# Designing an Antibody Fv Against a KTSC Domain Protein

The target is a KTSC domain-containing protein from Paraburkholderia eburnea, possibly just one domain of it.

Target sequence: MTMTPVVSRIFAEIGYDPATRQMKVRFRDGRVHIHRRVPAFVYERFIESPRKYAYYQSKVERHYPAGYHEAEDHLED

Starting Fv: VH: EVQLVESGGGVVQPGRSLRLSCAASGFTFDDKTMHWVRQAPGRGLEWVAVITFRGSWKHYVDSVKGRFTISRDNSKNTLYLQMNSLRAEDTAVYFCASLPDYGINESAYWGQGTLVTVSS VL: DIQMTQSPSSLSASVGDRVTITCRASQSIRDDLNWYQQKPGKAPNLLIFAASKLQSGVPSRFSGSGSGTEFTLTISSLQPEDFAAYYCLQDKKAPWTFGQGTRLEIK

Co-folded model of the target and the binder:
């Protein structure tokens, strides 16, 4: 999964795999969230959002809850 | 009311080409990852191809790689399948589908299918 | 690729019976498993998604269970309109794969 660095106080980088529909969110504090069954358009709008944390809370976390992970968690299944 | 309407099926000889279309209405097509699924007569369902909402990622079942191309025109709400070098084993009803999208409460949608017969 | 194996391939049952159909994955798919019903000459119709979630408009006699590699579709009291083919579909990873199907005949 390719991670894209982002300009955000909260998020360091965000990655998406369309084959598995997994989205990985790395926070600047080192936490990692892996969201499953994320539609491609949700990821693209998240990346494009000027208010990423508000978007994440309302469109990602609410609808595609994740098991959160520390930085060393596995991405593949 | 959601509709997916496939067209372009028919009877062709092996080695020939067909282009299938799927006209979408009643939902936001521009946000949906779309699929082709086929079913040979009397047989089970087989997933064929997928395209993401902007067309930036595509994937195919191995048996059609290099012969089939999935594409979309979001300005026309239309999904396509270009089928080249057709073989007898490609004989099937072809469905276009929007498979489940769990978090935004969008349903799975399927067309009625279009029959492709490849025979000598 | 992830192989999906359904059993039985066909069965006959009476109205009012409890029917179970199983689907096994060649590797863990967690709960990324859907169940479809297909009546003759029609498109498939989604019954269950995420292994156990009932699609809107589907009768409550249908239920799904399982996670990992083993999954079950249950019809608690078979009705005449349930005569159909049933398919599982894994959507964990492309290529997406269907089970071979189960034909349910009502006697």
């Amino acid at each position: 999964m390719t991670m894209t660095p982002v300009v955000s106080r909260i998020f360091a980088e965000i990655g998406y795999d369309p084959a598995t529909r997994q989205m990985k969110v790395r926070f600047r504090d080192g936490r990692v969230h892996i969201h499953r069954r994320v539609p491609a358009f949700v990821y693209e709008r998240f990346i494009e959002s000027p208010r990423k944390y508000a978007y994440y809370q309302s469109k990602v976390e609410r609808h595609y809850p994740a098991g959160y992970h520390e930085a060393e968690d596995h991405l593949e299944d | 009311e959601v509709q997916l309407v496939e067209s372009g099926g028919g009877v062709v000889q092996p080695g020939r080409s067909l282009r299938l279309s799927c006209a979408a209405s009643g939902f936001t097509f521009d946000d949906k990852t779309m699929h082709w699924v086929r079913q040979a007569p009397g047989r089970g369902l087989e997933w064929v191809a997928v395209i993401t909402f902007r067309g930036s990622w595509k994937h195919y079942v191995d048996s059609v790689k290099g012969r089939f191309t999935i594409s979309r025109d979001n300005s026309k709400n239309t999904l396509y399948l270009q089928m080249n070098s057709l073989r007898a084993e490609d004989t099937a009803v072809y469905f276009c589908a929007s498979l489940p999208d769990y978090g935004i409460n969008e349903s799975a949608y399927w067309g009625q299918g279009t029959l492709v017969t490849v025979s000598s | 690729d992830i192989q999906m194996t359904q059993s039985p391939s066909s069965l006959s049952a009476s109205v009012g019976d409890r029917v179970t159909i199983t689907c096994r994955a060649s590797q863990s798919i967690r709960d990324d498993l859907n169940w479809y019903q297909q009546k003759p000459g029609k498109a498939p119709n989604l019954l269950i998604f995420a292994a156990s979630k009932l699609q809107s408009g589907v009768p409550s006699r249908f239920s799904g269970s399982g996670s990992g590699t083993e999954f079950t579709l249950t019809i608690s009291s078979l009705q005449p309109e349930d005569f159909a083919a049933y398919y599982c579909l894994q959507d964990k990873k492309a290529p997406w794969t269907f089970g071979q199907g189960t034909r349910l005949e009502i006697k």

The target's site includes a P18–R21 stretch, the arginine pair R36 and R37, P39 and the helix that follows it, and H63 and Y64. Each chain is numbered sequentially, without an antibody numbering scheme.

All structures and outcomes here are computed, and none is confirmed by experiment. Each round modifies the incumbent, the best design so far.

## Round 1

Problem: Does heavy-chain T33→D / light-chain R30→D gain or lose affinity relative to the starting design?

Solution: It gains predicted affinity and becomes the incumbent. Light-chain R30 holds a positive charge against target R36, whereas aspartate keeps the packing and forms a salt bridge. Relieving that repulsion plausibly helps, although light-chain K92 loses its bridge to target D77. Heavy-chain 33 only grazes target A40 either way, so its share is unclear.

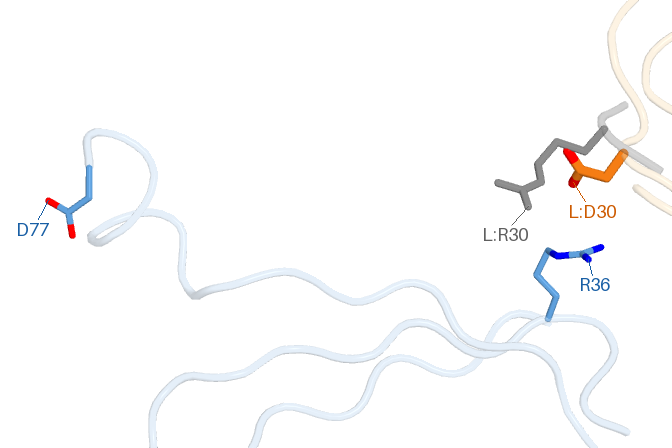
Light-chain R30→D near target R36 and D77, with the old side chain gray, the new one orange and target residues blue. The close-ups each come from a single predicted structure, whose polar contacts are dashed; some don't hold up in repeat predictions, and the text doesn't count them.

## Round 2

Problem: Is heavy-chain D31→G / D33→F worse at binding than the incumbent?

Solution: Yes, it is predicted to be far worse, and no reliable pose emerges. Glycine removes a CDR-H1 side chain that packs on target F41 and pairs with R45. Phenylalanine adds bulk near target A40, where there may be little room.

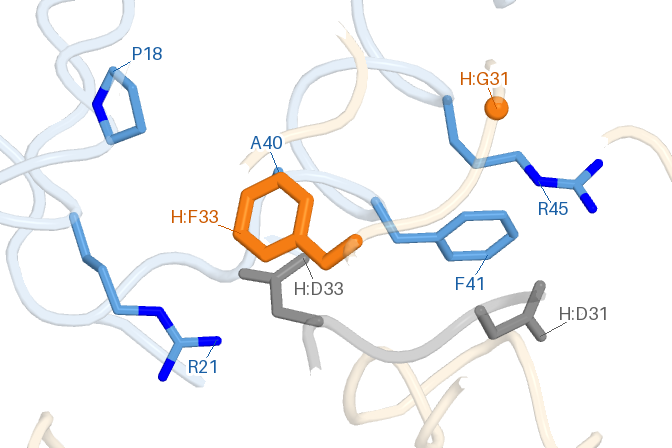
Heavy-chain D31→G / D33→F with target P18, R21, A40, F41 and R45.

## Round 3

Problem: How would binding shift with light-chain D31→E / A94→P?

Solution: It would likely weaken sharply, and the model cannot place the binder with confidence. In the incumbent, light-chain D31 bridges target R36 and R37, while light-chain A94 hydrogen-bonds to target A19, backbone to backbone. Glutamate's extra length or proline's constrained backbone could upset these pairings.

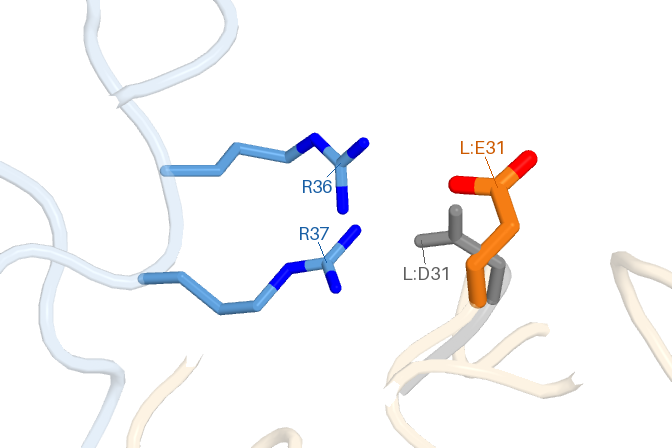
Light-chain D31→E beside target R36 and R37, with the variant laid onto the earlier pose.

## Round 4

Problem: Tell me if heavy-chain F53→L / I104→V compromises binding.

Solution: Yes, predicted binding is compromised. Heavy-chain F53 lies against target A40, F41 and E44, and heavy-chain I104 against target V42. Neither smaller replacement keeps a steady contact, and heavy-chain T52 also leaves target A40. The helix seems to need fuller coverage.

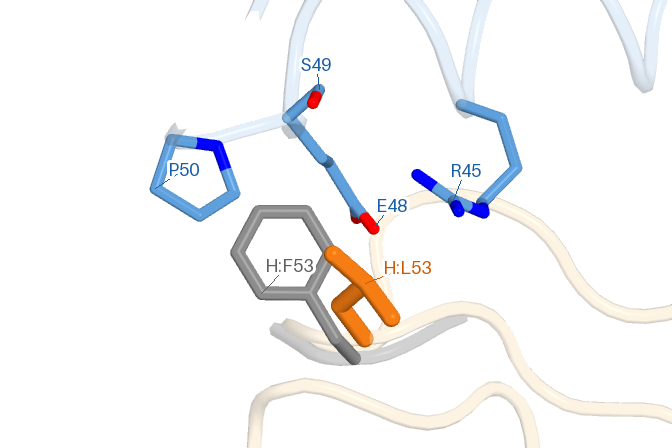
Heavy-chain F53→L with target R45, E48, S49 and P50, the old binder laid onto the new pose.

## Round 5

Problem: Does heavy-chain D33→Y / T52→D push affinity up or down?

Solution: Far down in the prediction, with no trustworthy pose. Both original residues sit by target A40, a small nonpolar side chain. Tyrosine may crowd this spot, and aspartate at heavy-chain 52 may bury a charge there.

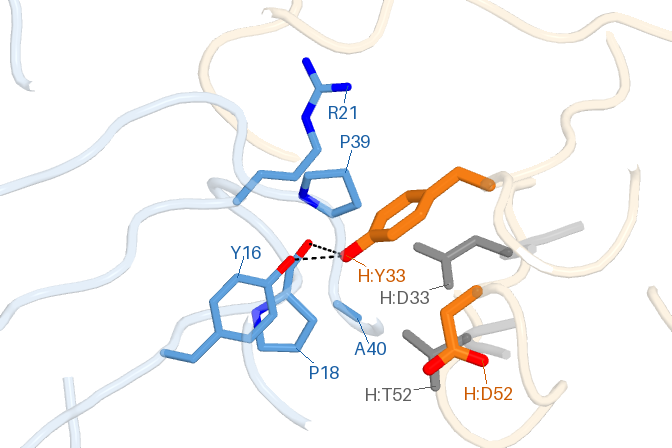
Heavy-chain D33→Y / T52→D with target Y16, P18, R21, P39 and A40.

## Round 6

Problem: Does the heavy-chain D101→E / light-chain W96→Y variant gain or lose affinity?

Solution: It gains computed affinity and takes over as incumbent. Glutamate packs on target P39 as aspartate does, and the smaller tyrosine still only brushes target A19 and R21. Heavy-chain I104 now reaches target P39, while light-chain D32 loses packing on target R37. These modest shifts do not clearly explain the gain.

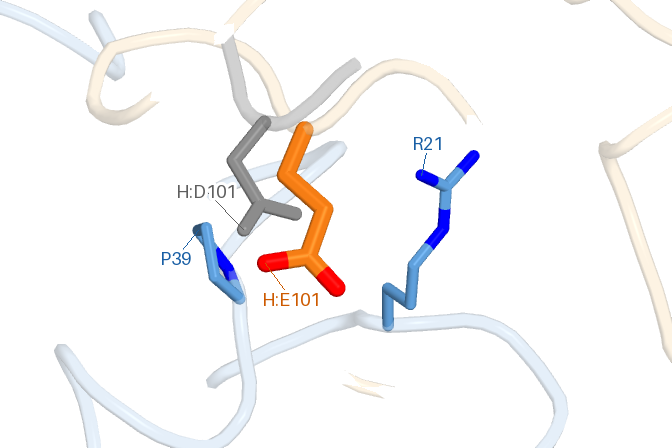
Heavy-chain D101→E beside target R21 and P39.

## Round 7

Problem: Is heavy-chain T52→Y / light-chain D31→M a poorer binder than the incumbent?

Solution: Yes, much poorer as modelled. Tyrosine keeps the contact with target A40 and adds packing and a hydrogen bond to the backbone of P18. Neutral methionine, however, forfeits the salt bridges to target R36 and R37, and light-chain D32 loses its bridge to R36 too. The lost charge pairing is a plausible cause.

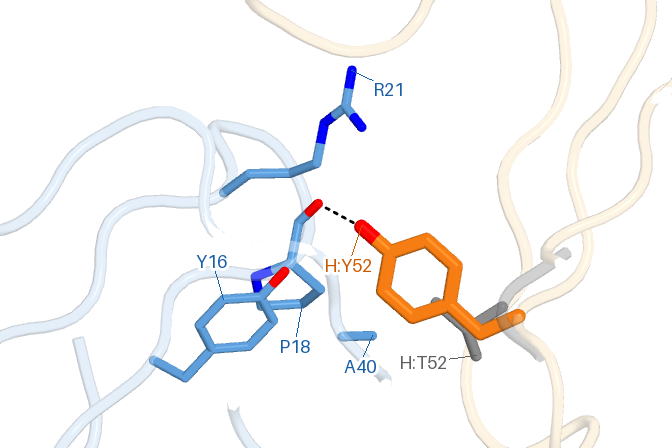
Heavy-chain T52→Y with target Y16, P18, R21 and A40.

## Round 8

Problem: What would happen to binding with heavy-chain D31→S / Y102→S?

Solution: It would probably not shift, so the incumbent stays. Serine at heavy-chain 31 still touches target F41. Heavy-chain 102 trades packing on target R37 and a backbone hydrogen bond to Y64 for packing on P39 and Y64. Light-chain Y96 gains a hydrogen bond to target R21, which may compensate.

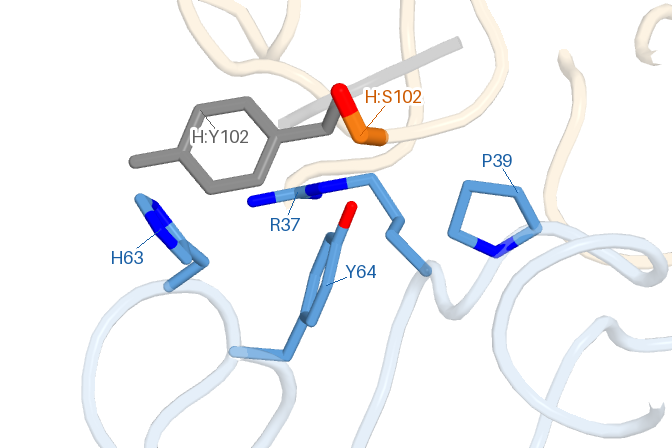
Heavy-chain Y102→S among target R37, P39, H63 and Y64.

## Round 9

Problem: Does heavy-chain F53→I / light-chain D91→E compromise binding?

Solution: Yes, severely, according to the prediction. Isoleucine retains phenylalanine's partners, target A40, F41 and E44. Light-chain D91 holds target R21 by a salt bridge and a backbone hydrogen bond, and glutamate keeps neither. This suggests that the right charge also needs the right reach.

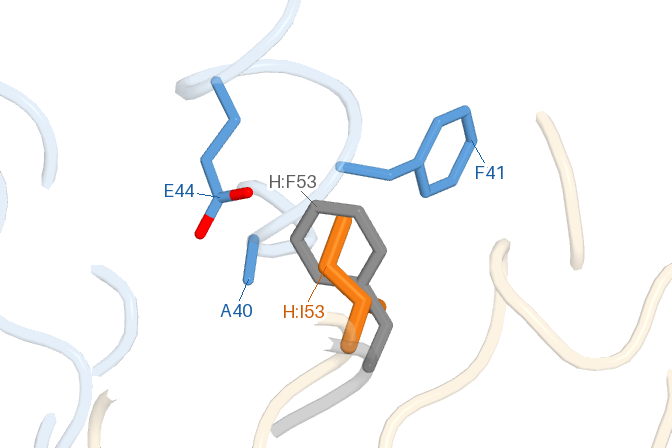
Heavy-chain F53→I beside target A40, F41 and E44.

## Round 10

Problem: In your opinion, does light-chain D91→E / K92→W move affinity up or down?

Solution: Down, by the model's estimate. Tryptophan replaces a like-charge encounter with target R36 by packing, which looks favorable. Yet glutamate again loses the bonds to target R21 and hardly touches it. Two losses sharing this substitution point toward light-chain 91, though neither isolates it.

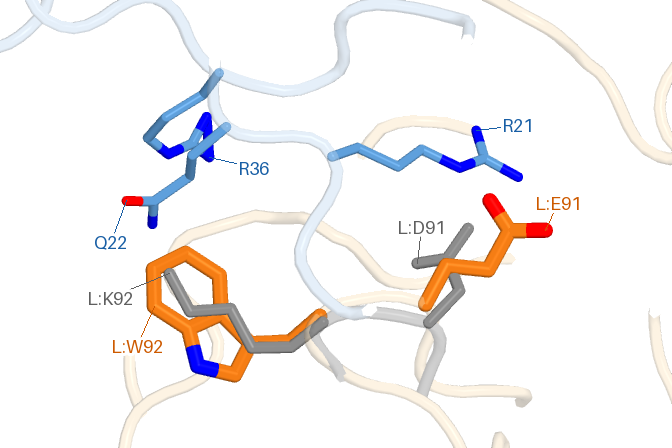
Light-chain D91→E / K92→W with target R21, Q22 and R36.

## Round 11

Problem: Explain whether heavy-chain D31→M / T52→K gains or loses affinity.

Solution: It loses predicted affinity. Methionine keeps the packing on target F41. Lysine stays on target A40 and, like tyrosine in round 7, adds packing and a hydrogen bond to the backbone of P18. The contacts do not explain the loss.

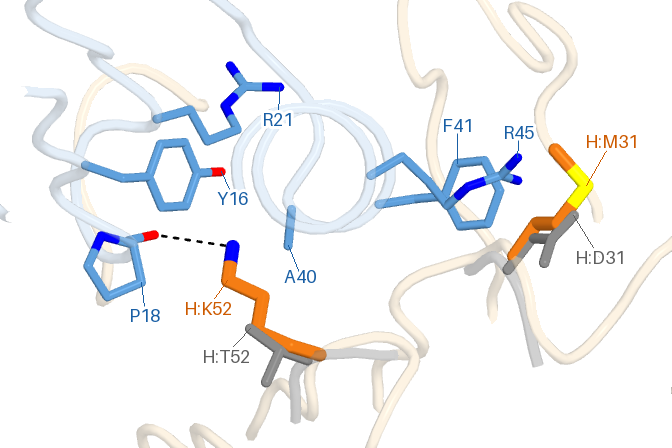
Heavy-chain D31→M / T52→K with target Y16, P18, R21, A40, F41 and R45.

## Round 12

Problem: Is heavy-chain W57→F / light-chain Y96→Q worse at binding?

Solution: Yes, it is expected to be worse. Phenylalanine still rests on target P18 and A19, but offers less surface than tryptophan. Glutamine loses tyrosine's faint contact with target A19 and R21. Reduced aromatic cover around this loop may be responsible.

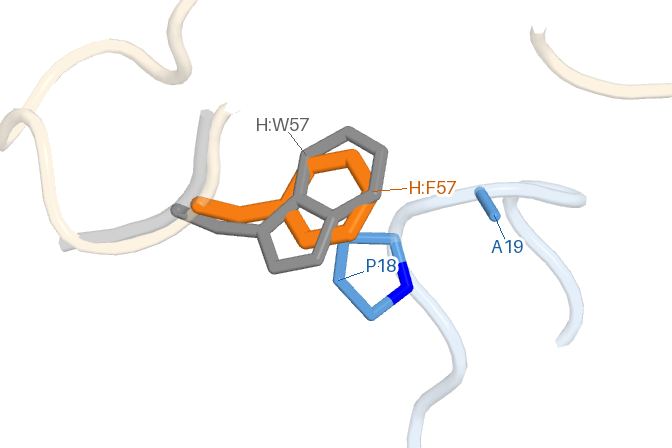
Heavy-chain W57→F beside target P18 and A19.

## Round 13

Problem: How would binding respond to heavy-chain I104→Y / S107→L?

Solution: It would probably hold level, and the incumbent remains. Heavy-chain 104 leaves target P39 and F41 to pack on R37 and Y64, with a backbone hydrogen bond to R21. Heavy-chain Y102 moves onto target F41, so CDR-H3 seems to exchange comparable contacts. Heavy-chain 107 has no steady partner in either form.

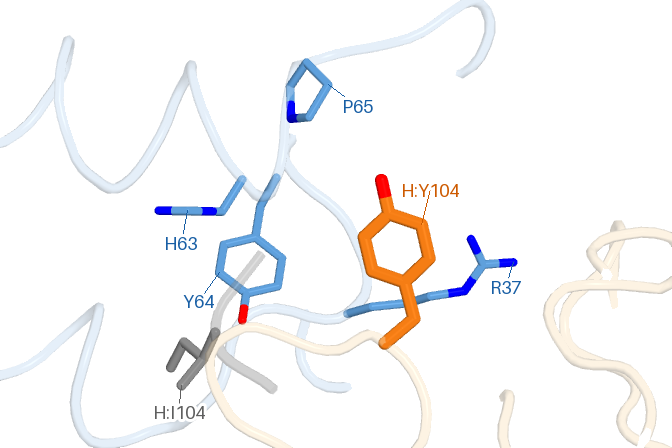
Heavy-chain I104→Y with target R37, H63, Y64 and P65, the old binder laid onto the new pose.

## Round 14

Problem: Tell me whether heavy-chain D33→L / G103→W compromises binding.

Solution: Yes, predicted binding suffers badly, and the pose becomes uncertain. Tryptophan replaces a glycine that skims target H63 and Y64, and may crowd them or strain CDR-H3. Leucine, like the earlier aromatics at heavy-chain 33, puts a larger, more hydrophobic group near target A40.

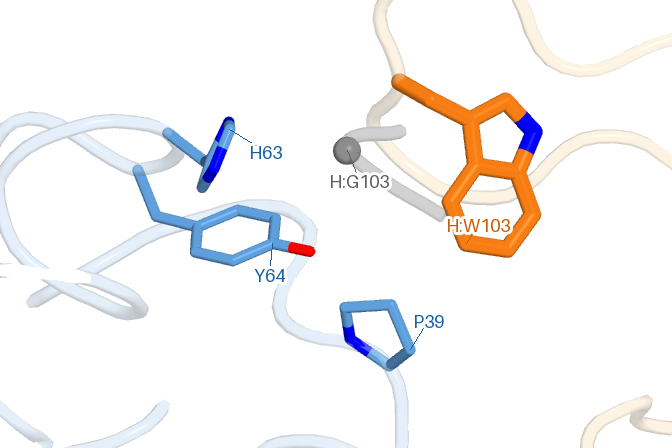
Heavy-chain G103→W with target P39, H63 and Y64, the variant laid onto the earlier pose.

## Round 15

Problem: Which way does heavy-chain T52→S / light-chain D31→V push affinity?

Solution: Steeply down, as computed, with no dependable pose. Serine removes a methyl group from the residue resting on target A40. Valine cannot form aspartate's salt bridges with target R36 and R37, which is probably the larger disruption.

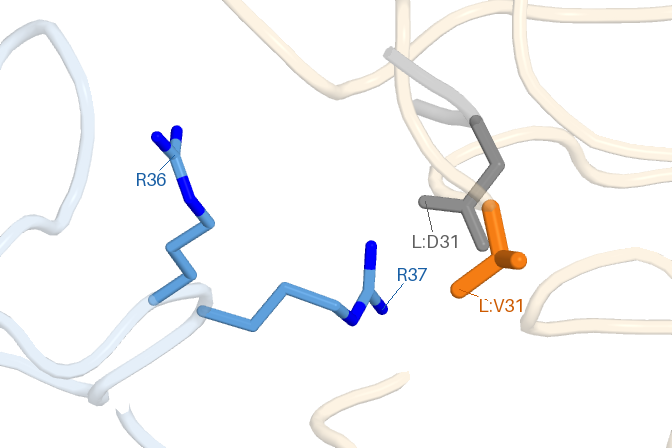
Light-chain D31→V beside target R36 and R37.

## Round 16

Problem: Does heavy-chain I104→R / light-chain D30→Q gain or lose affinity?

Solution: It gains predicted affinity and becomes the incumbent. Arginine keeps isoleucine's packing on target P39 and F41 and extends it to V42, presumably through its long aliphatic stem. Glutamine still packs on target R36, exchanging the salt bridge for a hydrogen bond. Either may contribute, but light-chain 30 apparently need not be acidic.

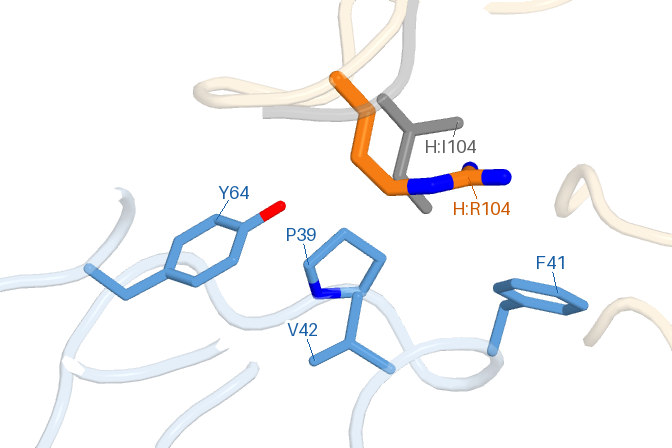
Heavy-chain I104→R with target P39, F41, V42 and Y64.

## Round 17

Problem: Is heavy-chain G103→H / light-chain D91→S worse at binding than the incumbent?

Solution: Yes, it is modelled as worse. Histidine gains packing on target H63 and Y64 and a hydrogen bond to Y64. However, heavy-chain Y102 loses its hydrogen bond to target Y64, heavy-chain R104 leaves target P39 and F41, and serine lets go of target R21. These losses seem to outweigh the additions.

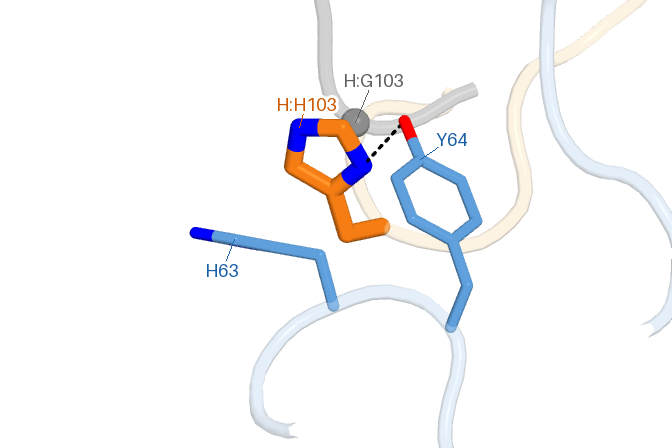
Heavy-chain G103→H beside target H63 and Y64.

## What the target wants

The best design comes from round 16 and is predicted to bind far better than the start, with a confidently modelled interface. It carries heavy-chain T33→D / D101→E / I104→R and light-chain R30→Q / W96→Y.

Final Fv: VH: EVQLVESGGGVVQPGRSLRLSCAASGFTFDDKDMHWVRQAPGRGLEWVAVITFRGSWKHYVDSVKGRFTISRDNSKNTLYLQMNSLRAEDTAVYFCASLPEYGRNESAYWGQGTLVTVSS VL: DIQMTQSPSSLSASVGDRVTITCRASQSIQDDLNWYQQKPGKAPNLLIFAASKLQSGVPSRFSGSGSGTEFTLTISSLQPEDFAAYYCLQDKKAPYTFGQGTRLEIK

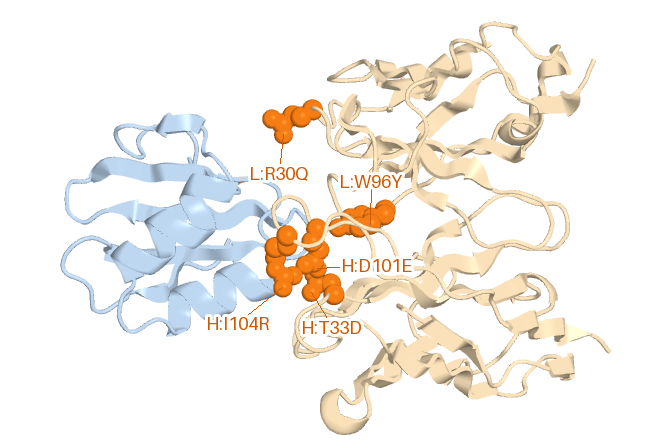
The final complex, with the target pale blue, the binder pale orange and side chains that differ from the start as orange spheres.

The predictions favor short acidic side chains facing the target's arginines: light-chain D31 and D32 for R36 and R37, and light-chain D91 for R21. At light-chain 30, they favor glutamine or aspartate over arginine.

Along target P39–E44, they favor ample packing from heavy-chain F53, E101 and R104. Heavy-chain W57 and light-chain A94 hold target P18 and A19, while heavy-chain R54, never varied, pairs with target E44 and E48. Heavy-chain 31, 102 and 107 appear more forgiving.

The predictions disfavor large hydrophobes at heavy-chain 33, bulk at heavy-chain 103, and replacing heavy-chain T52 or the aspartates at light-chain 31 and 91, even with glutamate. Because every round changes two residues, each single-position preference remains an inference.